The target is a bacterial antibiotic biosynthesis monooxygenase.

Target sequence: MSQIAIIVEFQLEPGKQAQFEKLIRAHAERSLKEEKGCLRFEVLQAIDSDGSLIADCIWLTELYESAEAVKEHEDSPRMPILGEAIGSLVANKRLIKAAII

Starting binder sequence: SLIDSDKKETSMEDENGAKLAIEYNAEENTVDITFLLNGIFFAIDGDYDPEKDSVSIRFAKDDDPADAKEAFEELKKTFSENGVTLESYEILQ

A model of the two together, with the target as the first chain:
Amino acid sequence: MSQIAIIVEFQLEPGKQAQFEKLIRAHAERSLKEEKGCLRFEVLQAIDSDGSLIADCIWLTELYESAEAVKEHEDSPRMPILGEAIGSLVANKRLIKAAII
Amino acid sequence: SLIDSDKKETSMEDENGAKLAIEYNAEENTVDITFLLNGIFFAIDGDYDPEKDSVSIRFAKDDDPADAKEAFEELKKTFSENGVTLESYEILQ
Repeated sequence: MSQIAIIVEFQLEPGKQAQFEKLIRAHAERSLKEEKGCLRFEVLQAIDSDGSLIADCIWLTELYESAEAVKEHEDSPRMPILGEAIGSLVANKRLIKAAII
Repeated sequence: SLIDSDKKETSMEDENGAKLAIEYNAEENTVDITFLLNGIFFAIDGDYDPEKDSVSIRFAKDDDPADAKEAFEELKKTFSENGVTLESYEILQ
């Protein structure tokens, strides 16, 4: 069984980062607390190659023990509620899913 | 039931469009509540008393007190309609 990494890049609407961070930190904490198969969930401020902050750009890095754990996360009843809550805060989203080799 | 040891997760939407998800841990008698009311997102922790069929909840430190009070009243109504008493709330410090 391969562990699964998920990486999400959010581009946020201008001025929405503080509001988004409150929501997404709660989501990260809840995922780590409630999901046995969620091994890591980090909320990251994007920085450039010189270490300067890239405004309105937040990354998530997640690690799950298996594909089944990812499915349990994606199927959680809180996920559509979170999706609705962040919909107006997010300008663009990119998601990468990868197996650990 | 809204709090059910056979179903660890429950979700619903009330007549006003508020959305609720409850995740119950029967070993610890704790609930994690996700609530969206009037565009405001709440991540709420709670303790379930199976003898009283009641819950006491805790809002996050940075939740606005007026918003928390409104959310509590809406949740109290929803819980009561499903046979569960929402006893009290606090806001974490």

All structures and binding effects described here are predicted by computation, and none is measured in a laboratory.

## Design 1: position 20

Problem: The starting binder is our first template, the best design so far, on which replacements are made. Is L to F at position 20 likely to harm binding?

Solution: No, it is predicted to be neutral, and the template stays. On the binder's second strand, both L20 and F20 only graze target I81, so the larger side chain appears to add little to the interface.

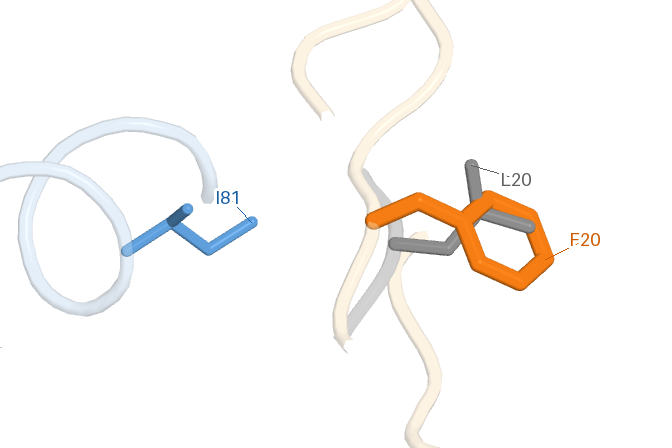
L to F at position 20, with the old side chain in gray, the new one in orange and target I81 in blue. Only one of the repeated predictions is pictured each time, with dashes for its possible hydrogen bonds; the text goes by what most predictions agree on, which may be fewer bonds.

## Design 2: position 33

Problem: Does I to K at position 33 improve affinity for the target?

Solution: No, predicted affinity drops sharply, so I33 stays. This third-strand residue hydrogen-bonds to target R30 through its backbone, whereas the variant cannot be placed reliably on the target. Lysine has the same backbone, so the loss may come from putting a charge where the binder's fold needs a hydrophobic side chain.

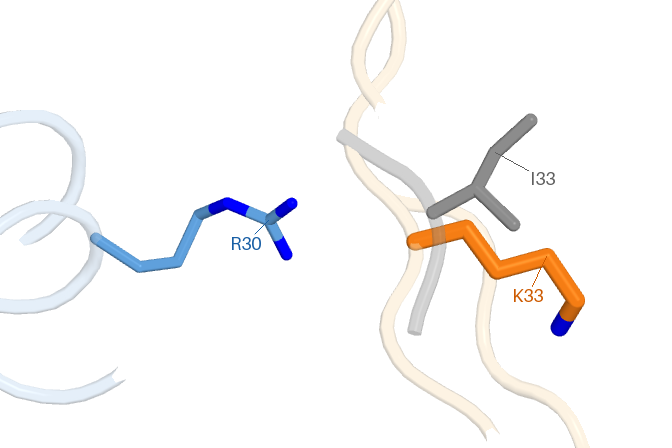
I to K at position 33, overlaid on the template's pose beside target R30.

## Design 3: position 36

Problem: With L to S at position 36, should the binder keep, gain or lose binding?

Solution: It is expected to lose binding, and L36 is retained. From the third strand, leucine rests against I81, E84 and A85 on a target helix. Small, polar serine scarcely reaches I81, probably leaving this patch poorly covered. Binder D62 also loses its salt bridge to target K22.

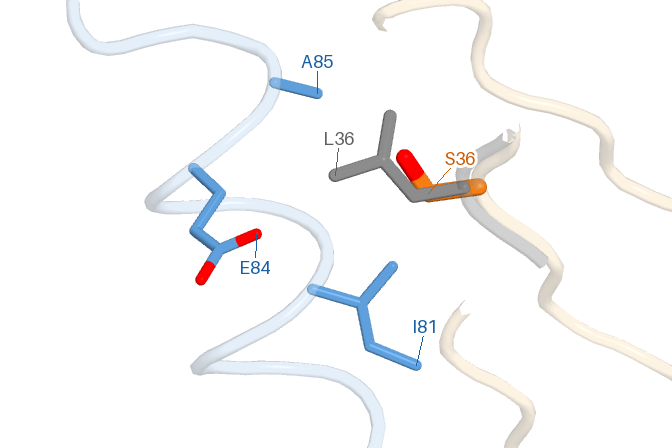
L to S at position 36, with target I81, E84 and A85.

## Design 4: positions 9, 32 and 41

Problem: Are E to W at position 9, D to W at position 32 and F to L at position 41 together likely to hurt the interaction?

Solution: Yes, they are predicted to hurt it, and none is kept. Binder W9 touches target P77 as E9 does. W32 gives up aspartate's salt bridges to target R30 and K33 for a hydrogen bond to E34. On the fourth strand, F41 covers target L23, I81, L82 and A85, but leucine misses I81. The bridge from binder D62 to target K22 also goes, and any of these losses could contribute.

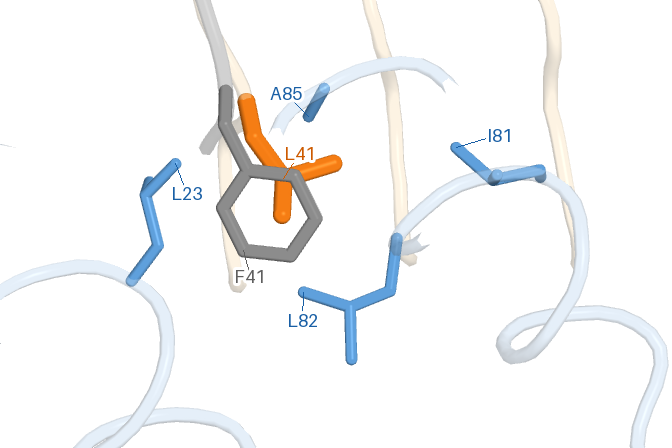
F to L at position 41, with target L23, I81, L82 and A85.

## Design 5: positions 20 and 41

Problem: Which way does binding move with L to A at position 20 and F to L at position 41?

Solution: Steeply downward in the prediction, so the template stands. Binder A20 still brushes target I81, while L41 holds target L23 and A85 but loses I81 and L82. Binder D62 lets go of target K22. Leucine again covers less than the aromatic ring, and alanine may also leave a cavity in the binder's core.

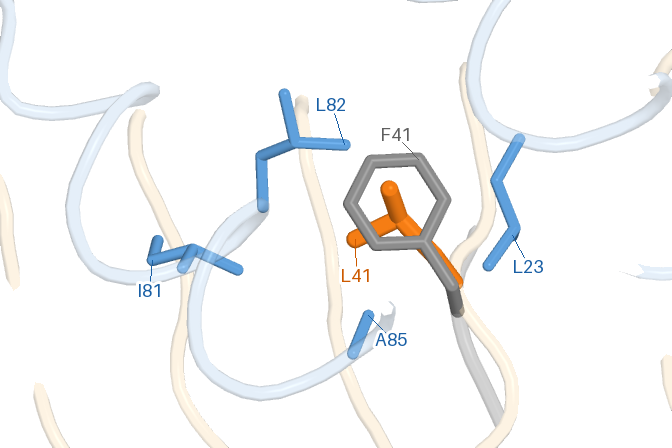
F to L at position 41, shown among target L23, I81, L82 and A85.

## Design 6: positions 44 and 63

Problem: Is it likely to be harmful to combine I to A at position 44 with D to G at position 63?

Solution: Yes, it is predicted to be very harmful, and both are dropped. The backbone hydrogen bond from fourth-strand I44 to target R30 fades to a glancing contact, and glycine removes the salt bridge from loop residue D63 to target K22. Binder D32 and D62 also lose their bridges to R30 and K22, respectively, so two attachment points seem to weaken at once.

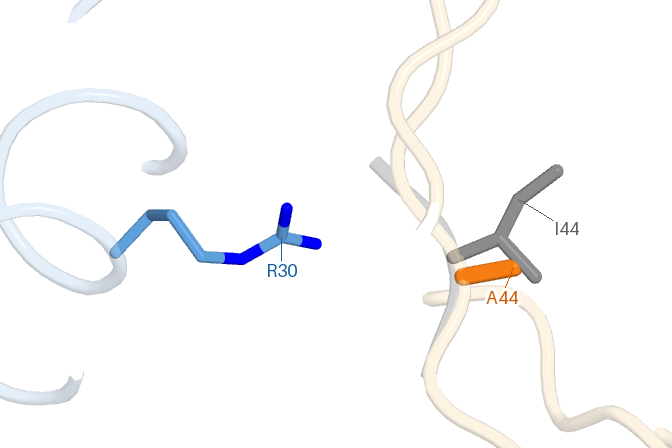
I to A at position 44, with target R30.

## Design 7: positions 9, 21 and 32

Problem: Can you tell whether affinity improves with E to D at position 9, A to I at position 21 and D to E at position 32?

Solution: It does not; computed affinity falls, and the template is unchanged. The shorter D9 hardly reaches target P77, while I21 keeps P77 and adds target I81. Binder E32 preserves the bridges to target R30 and K33. Elsewhere, binder F41 loses target L82, and binder D62 its bridge to K22. Extra bulk may shift the fit, though no single replacement can be blamed.

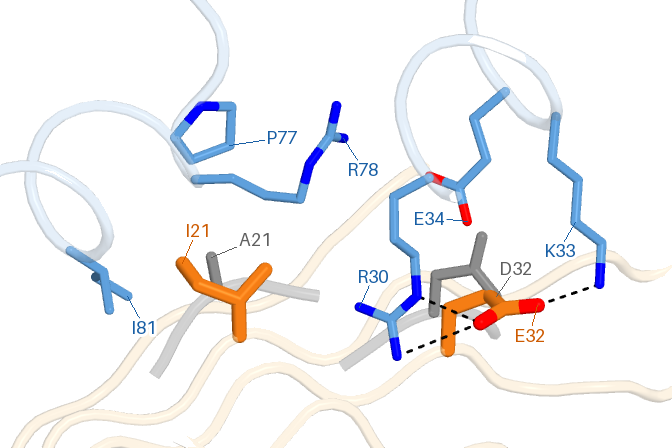
D to E at position 32 and A to I at position 21, with target R30, K33, E34, P77, R78 and I81.

## Design 8: position 44

Problem: Would you expect I to D at position 44 to preserve, strengthen or weaken binding?

Solution: It is predicted to weaken binding greatly, so I44 remains. An acid near target R30 looks attractive, but D44 loses the backbone hydrogen bond and only skims the arginine, although binder A21 gains contact with target R78. Alanine loses the same bond, suggesting that isoleucine's hydrophobic bulk holds the strand in place.

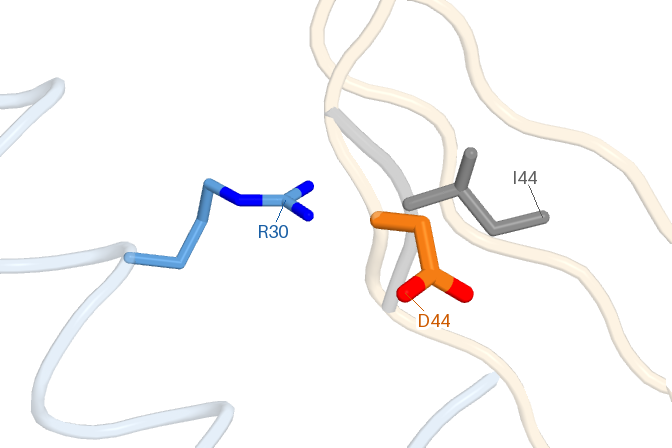
I to D at position 44, with target R30.

## Design 9: position 41

Problem: Is F to Y at position 41 likely to hurt the interaction?

Solution: No, it is predicted to help, and this design becomes the template. Y41 keeps an aromatic ring against target L23, I81 and A85 but no longer meets L82, while binder E23 gains packing against target R78. The added hydroxyl has no evident hydrogen-bond partner, so the contacts do not fully explain the gain.

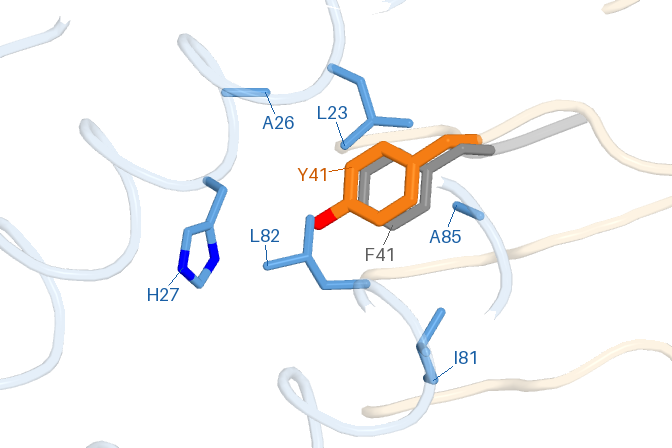
F to Y at position 41, with target L23, A26, H27, I81, L82 and A85.

## Design 10: positions 33 and 41

Problem: In which direction do I to L at position 33 and Y to R at position 41 take binding?

Solution: Far downward, as modelled, and neither is adopted. In the template, I33 bonds to target R30 and Y41 covers the hydrophobic patch around target L23 and I81. The variant has no dependable binding arrangement. Charged arginine plausibly suits that patch poorly, though L33 may share the responsibility.

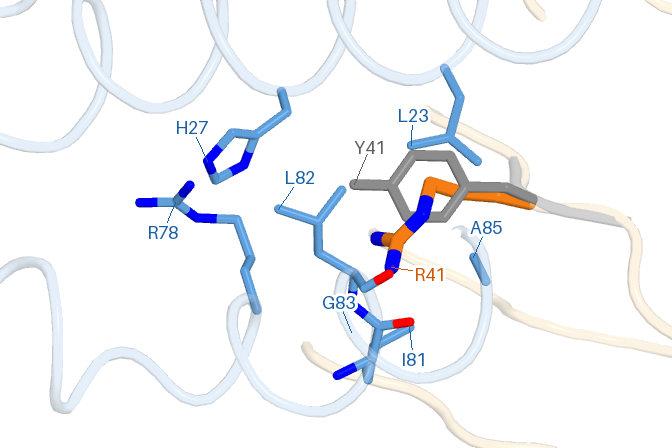
Y to R at position 41, overlaid on the template's pose near target L23, I81, L82 and A85.

## Design 11: position 19

Problem: Is K to Q at position 19 likely to damage binding?

Solution: No, the predicted effect is neutral, and the template keeps K19. This second-strand lysine lies against target I81 and E84 and forms a salt bridge with the latter. Glutamine retains only the I81 contact, which suggests that the bridge is dispensable, as water-exposed charge pairs often are.

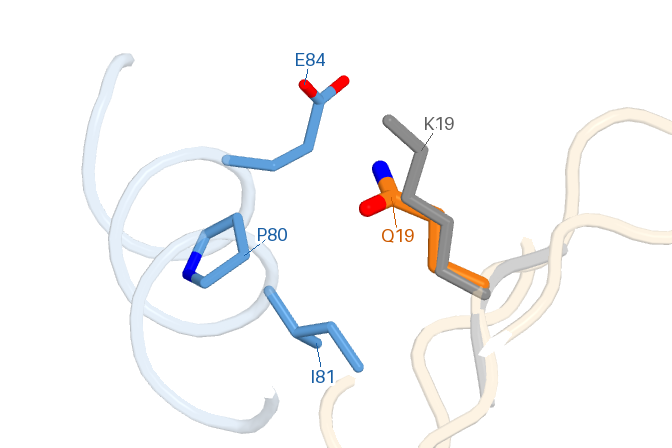
K to Q at position 19, with target P80, I81 and E84.

## Design 12: positions 21, 36 and 45

Problem: Do A to S at position 21, L to Q at position 36 and D to A at position 45 raise affinity?

Solution: No, predicted affinity falls a long way, and all are discarded. In the template, A21 meets target P77, L36 covers target I81, E84 and A85, and D45 pairs with target R30. The variant's placement is too uncertain to assign contacts. Making two nonpolar side chains polar while removing a salt bridge may take away too much support.

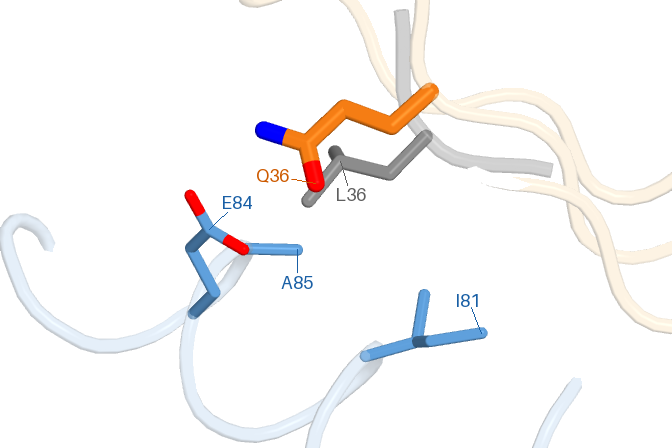
L to Q at position 36, with target I81, E84 and A85.

## Design 13: positions 9, 14 and 32

Problem: Is binding kept, gained or lost with E to K at position 9, D to L at position 14 and D to S at position 32?

Solution: A gain is predicted, and all three enter the template. On the first strand, K9 still touches target P77, and position 14 has no lasting target contact either way. S32 gives up the bridges to target R30 and K33, but replaces a like-charge encounter with target E34 by a hydrogen bond. Binder Y41 picks up target L82, while binder E23 stops packing against E34 and R78. Relief of repulsion is a plausible cause, but serine is not tested alone.

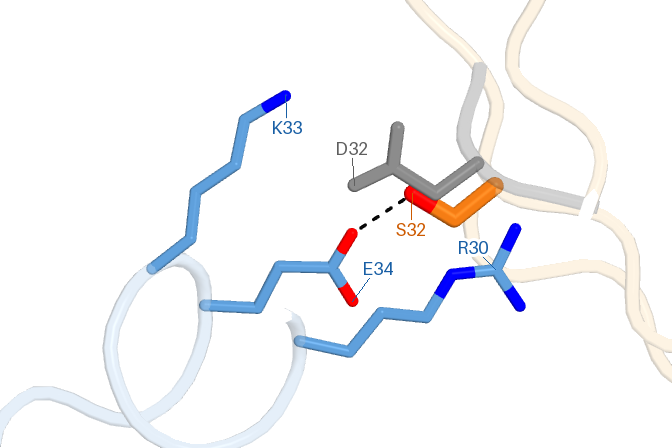
D to S at position 32, with target R30, K33 and E34.

## Design 14: positions 21, 36 and 41

Problem: Would A to G at position 21, L to F at position 36 and Y to H at position 41 hurt the interaction?

Solution: Yes, the modelled interaction suffers badly, and the template holds. The binder sits differently: G21 loses target P77, and residues 36 and 41 leave the patch around target I81, with F36 meeting target K93 and H41 hydrogen-bonding to target E74. These new contacts apparently cannot make up for the original packing.

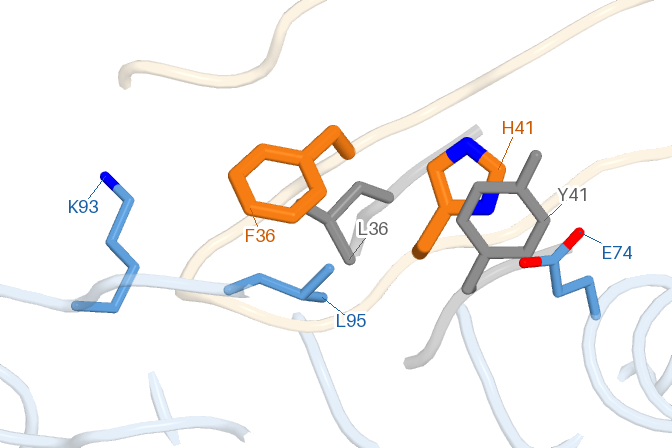
Y to H at position 41 and L to F at position 36, with the template overlaid on the variant's pose near target E74, K93 and L95.

## Design 15: positions 4, 15 and 26

Problem: Where does binding go with D to S at position 4, E to D at position 15 and A to V at position 26?

Solution: Nowhere much; predicted binding stays about level, and the template is retained. All three positions lie in binder loops with no persistent target contact before or after, which probably explains their tolerance.

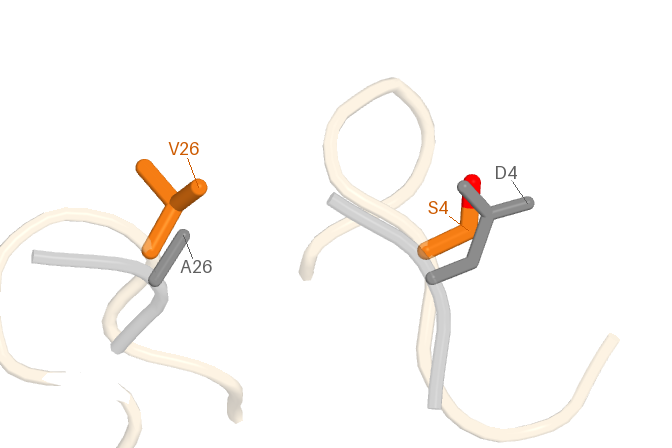
D to S at position 4 and A to V at position 26, with no target residue near enough to draw.

## Design 16: positions 20 and 33

Problem: Are L to I at position 20 and I to Y at position 33 likely to harm binding?

Solution: Yes, the predicted harm is large, and neither is carried forward. Residue 20 still grazes target I81, Y33 keeps the backbone bond to target R30, and binder A21 adds contact with target R78. These contacts do not explain the loss; disturbed packing inside the binder is one possibility.

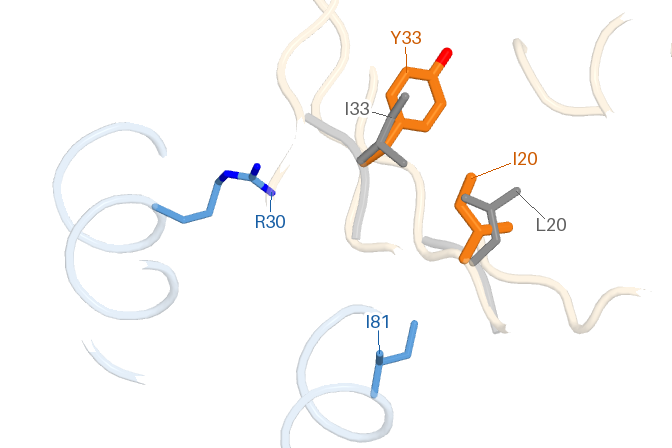
I to Y at position 33 and L to I at position 20, with target R30 and I81.

## Design 17: positions 32 and 41

Problem: Does affinity improve with S to V at position 32 and Y to K at position 41?

Solution: No, computed affinity plunges, so S32 and Y41 stay. No trustworthy pose emerges. Valine lacks the hydroxyl that serine can offer target E34, and lysine puts a charge where tyrosine covers target L23, I81, L82 and A85. The result echoes the arginine design, although neither isolates position 41.

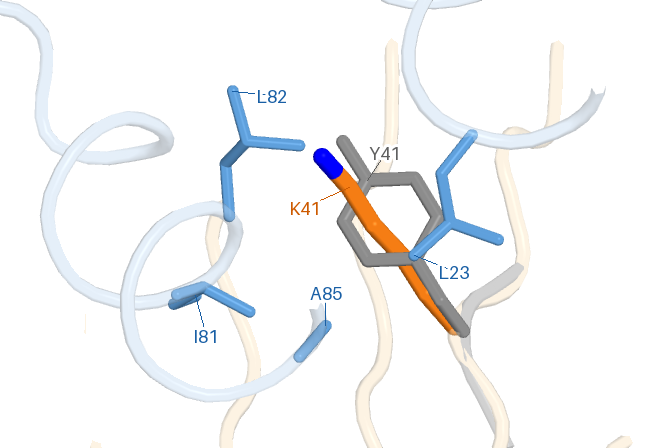
Y to K at position 41, overlaid on the template's pose with target L23, I81, L82 and A85.

## Design 18: positions 8 and 43

Problem: Should a binder with K to P at position 8 and A to D at position 43 keep, gain or lose binding?

Solution: It is expected to gain binding, and both replacements are kept. Loop position 8 makes no stable target contact in either form. On the fourth strand, A43 only brushes target A26 and R30, whereas D43 rests against A26 and forms a salt bridge with R30. That arginine gains a hydrogen bond with binder S32 and loses those with binder I33 and T34. The new charge pair is the likelier cause, though proline may help by stiffening its loop.

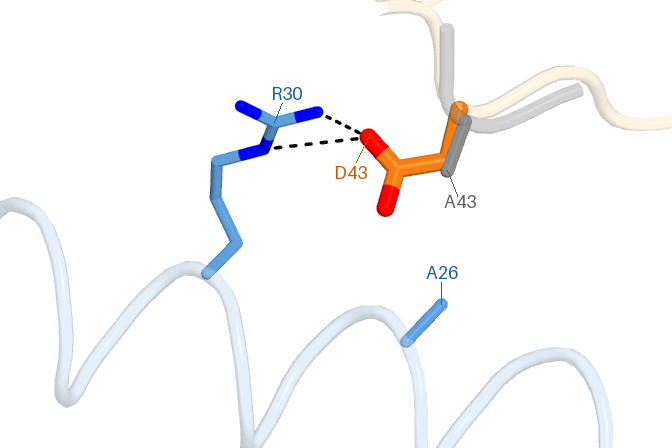
A to D at position 43, with target A26 and R30.

## What the target favors

Design 18 is the best overall, with far better predicted binding than the start. It carries the replacements P8, K9, L14, S32, Y41 and D43.

Final binder sequence: SLIDSDKPKTSMELENGAKLAIEYNAEENTVSITFLLNGIYFDIDGDYDPEKDSVSIRFAKDDDPADAKEAFEELKKTFSENGVTLESYEILQ

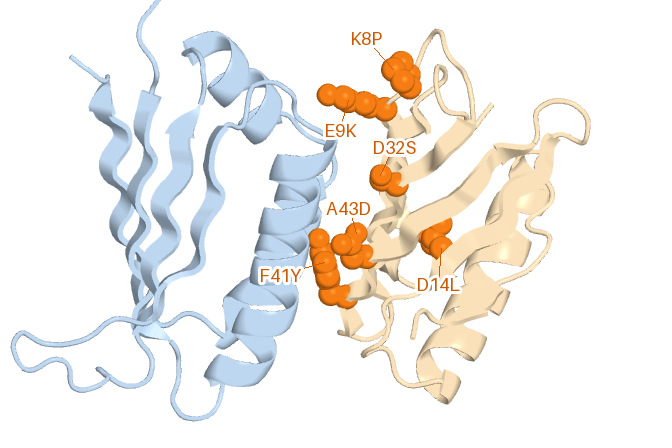
The final complex, with the target in pale blue, the binder in pale orange and the side chains that differ from the start as orange spheres.

The predictions favor a binder sheet that covers the nonpolar surface formed by target L23, I81, L82 and A85. This calls for an aromatic ring at binder position 41, with tyrosine preferred to phenylalanine, and leucine at 36, while binder A21 rests against nearby target P77.

Around target R30, they favor polar partners: aspartates at binder positions 43 and 45, and a small, neutral hydrogen-bonding residue at 32, beside target E34. These preferences are inferred from combined replacements. Binder D63 supplies a further salt bridge to target K22, while the one from binder K19 appears optional.

The predictions also favor keeping isoleucine at binder positions 33 and 44, probably to support the fold. They argue against a charge at either position, against polar side chains at 36 and, less certainly, against leucine, histidine or a positive charge at 41.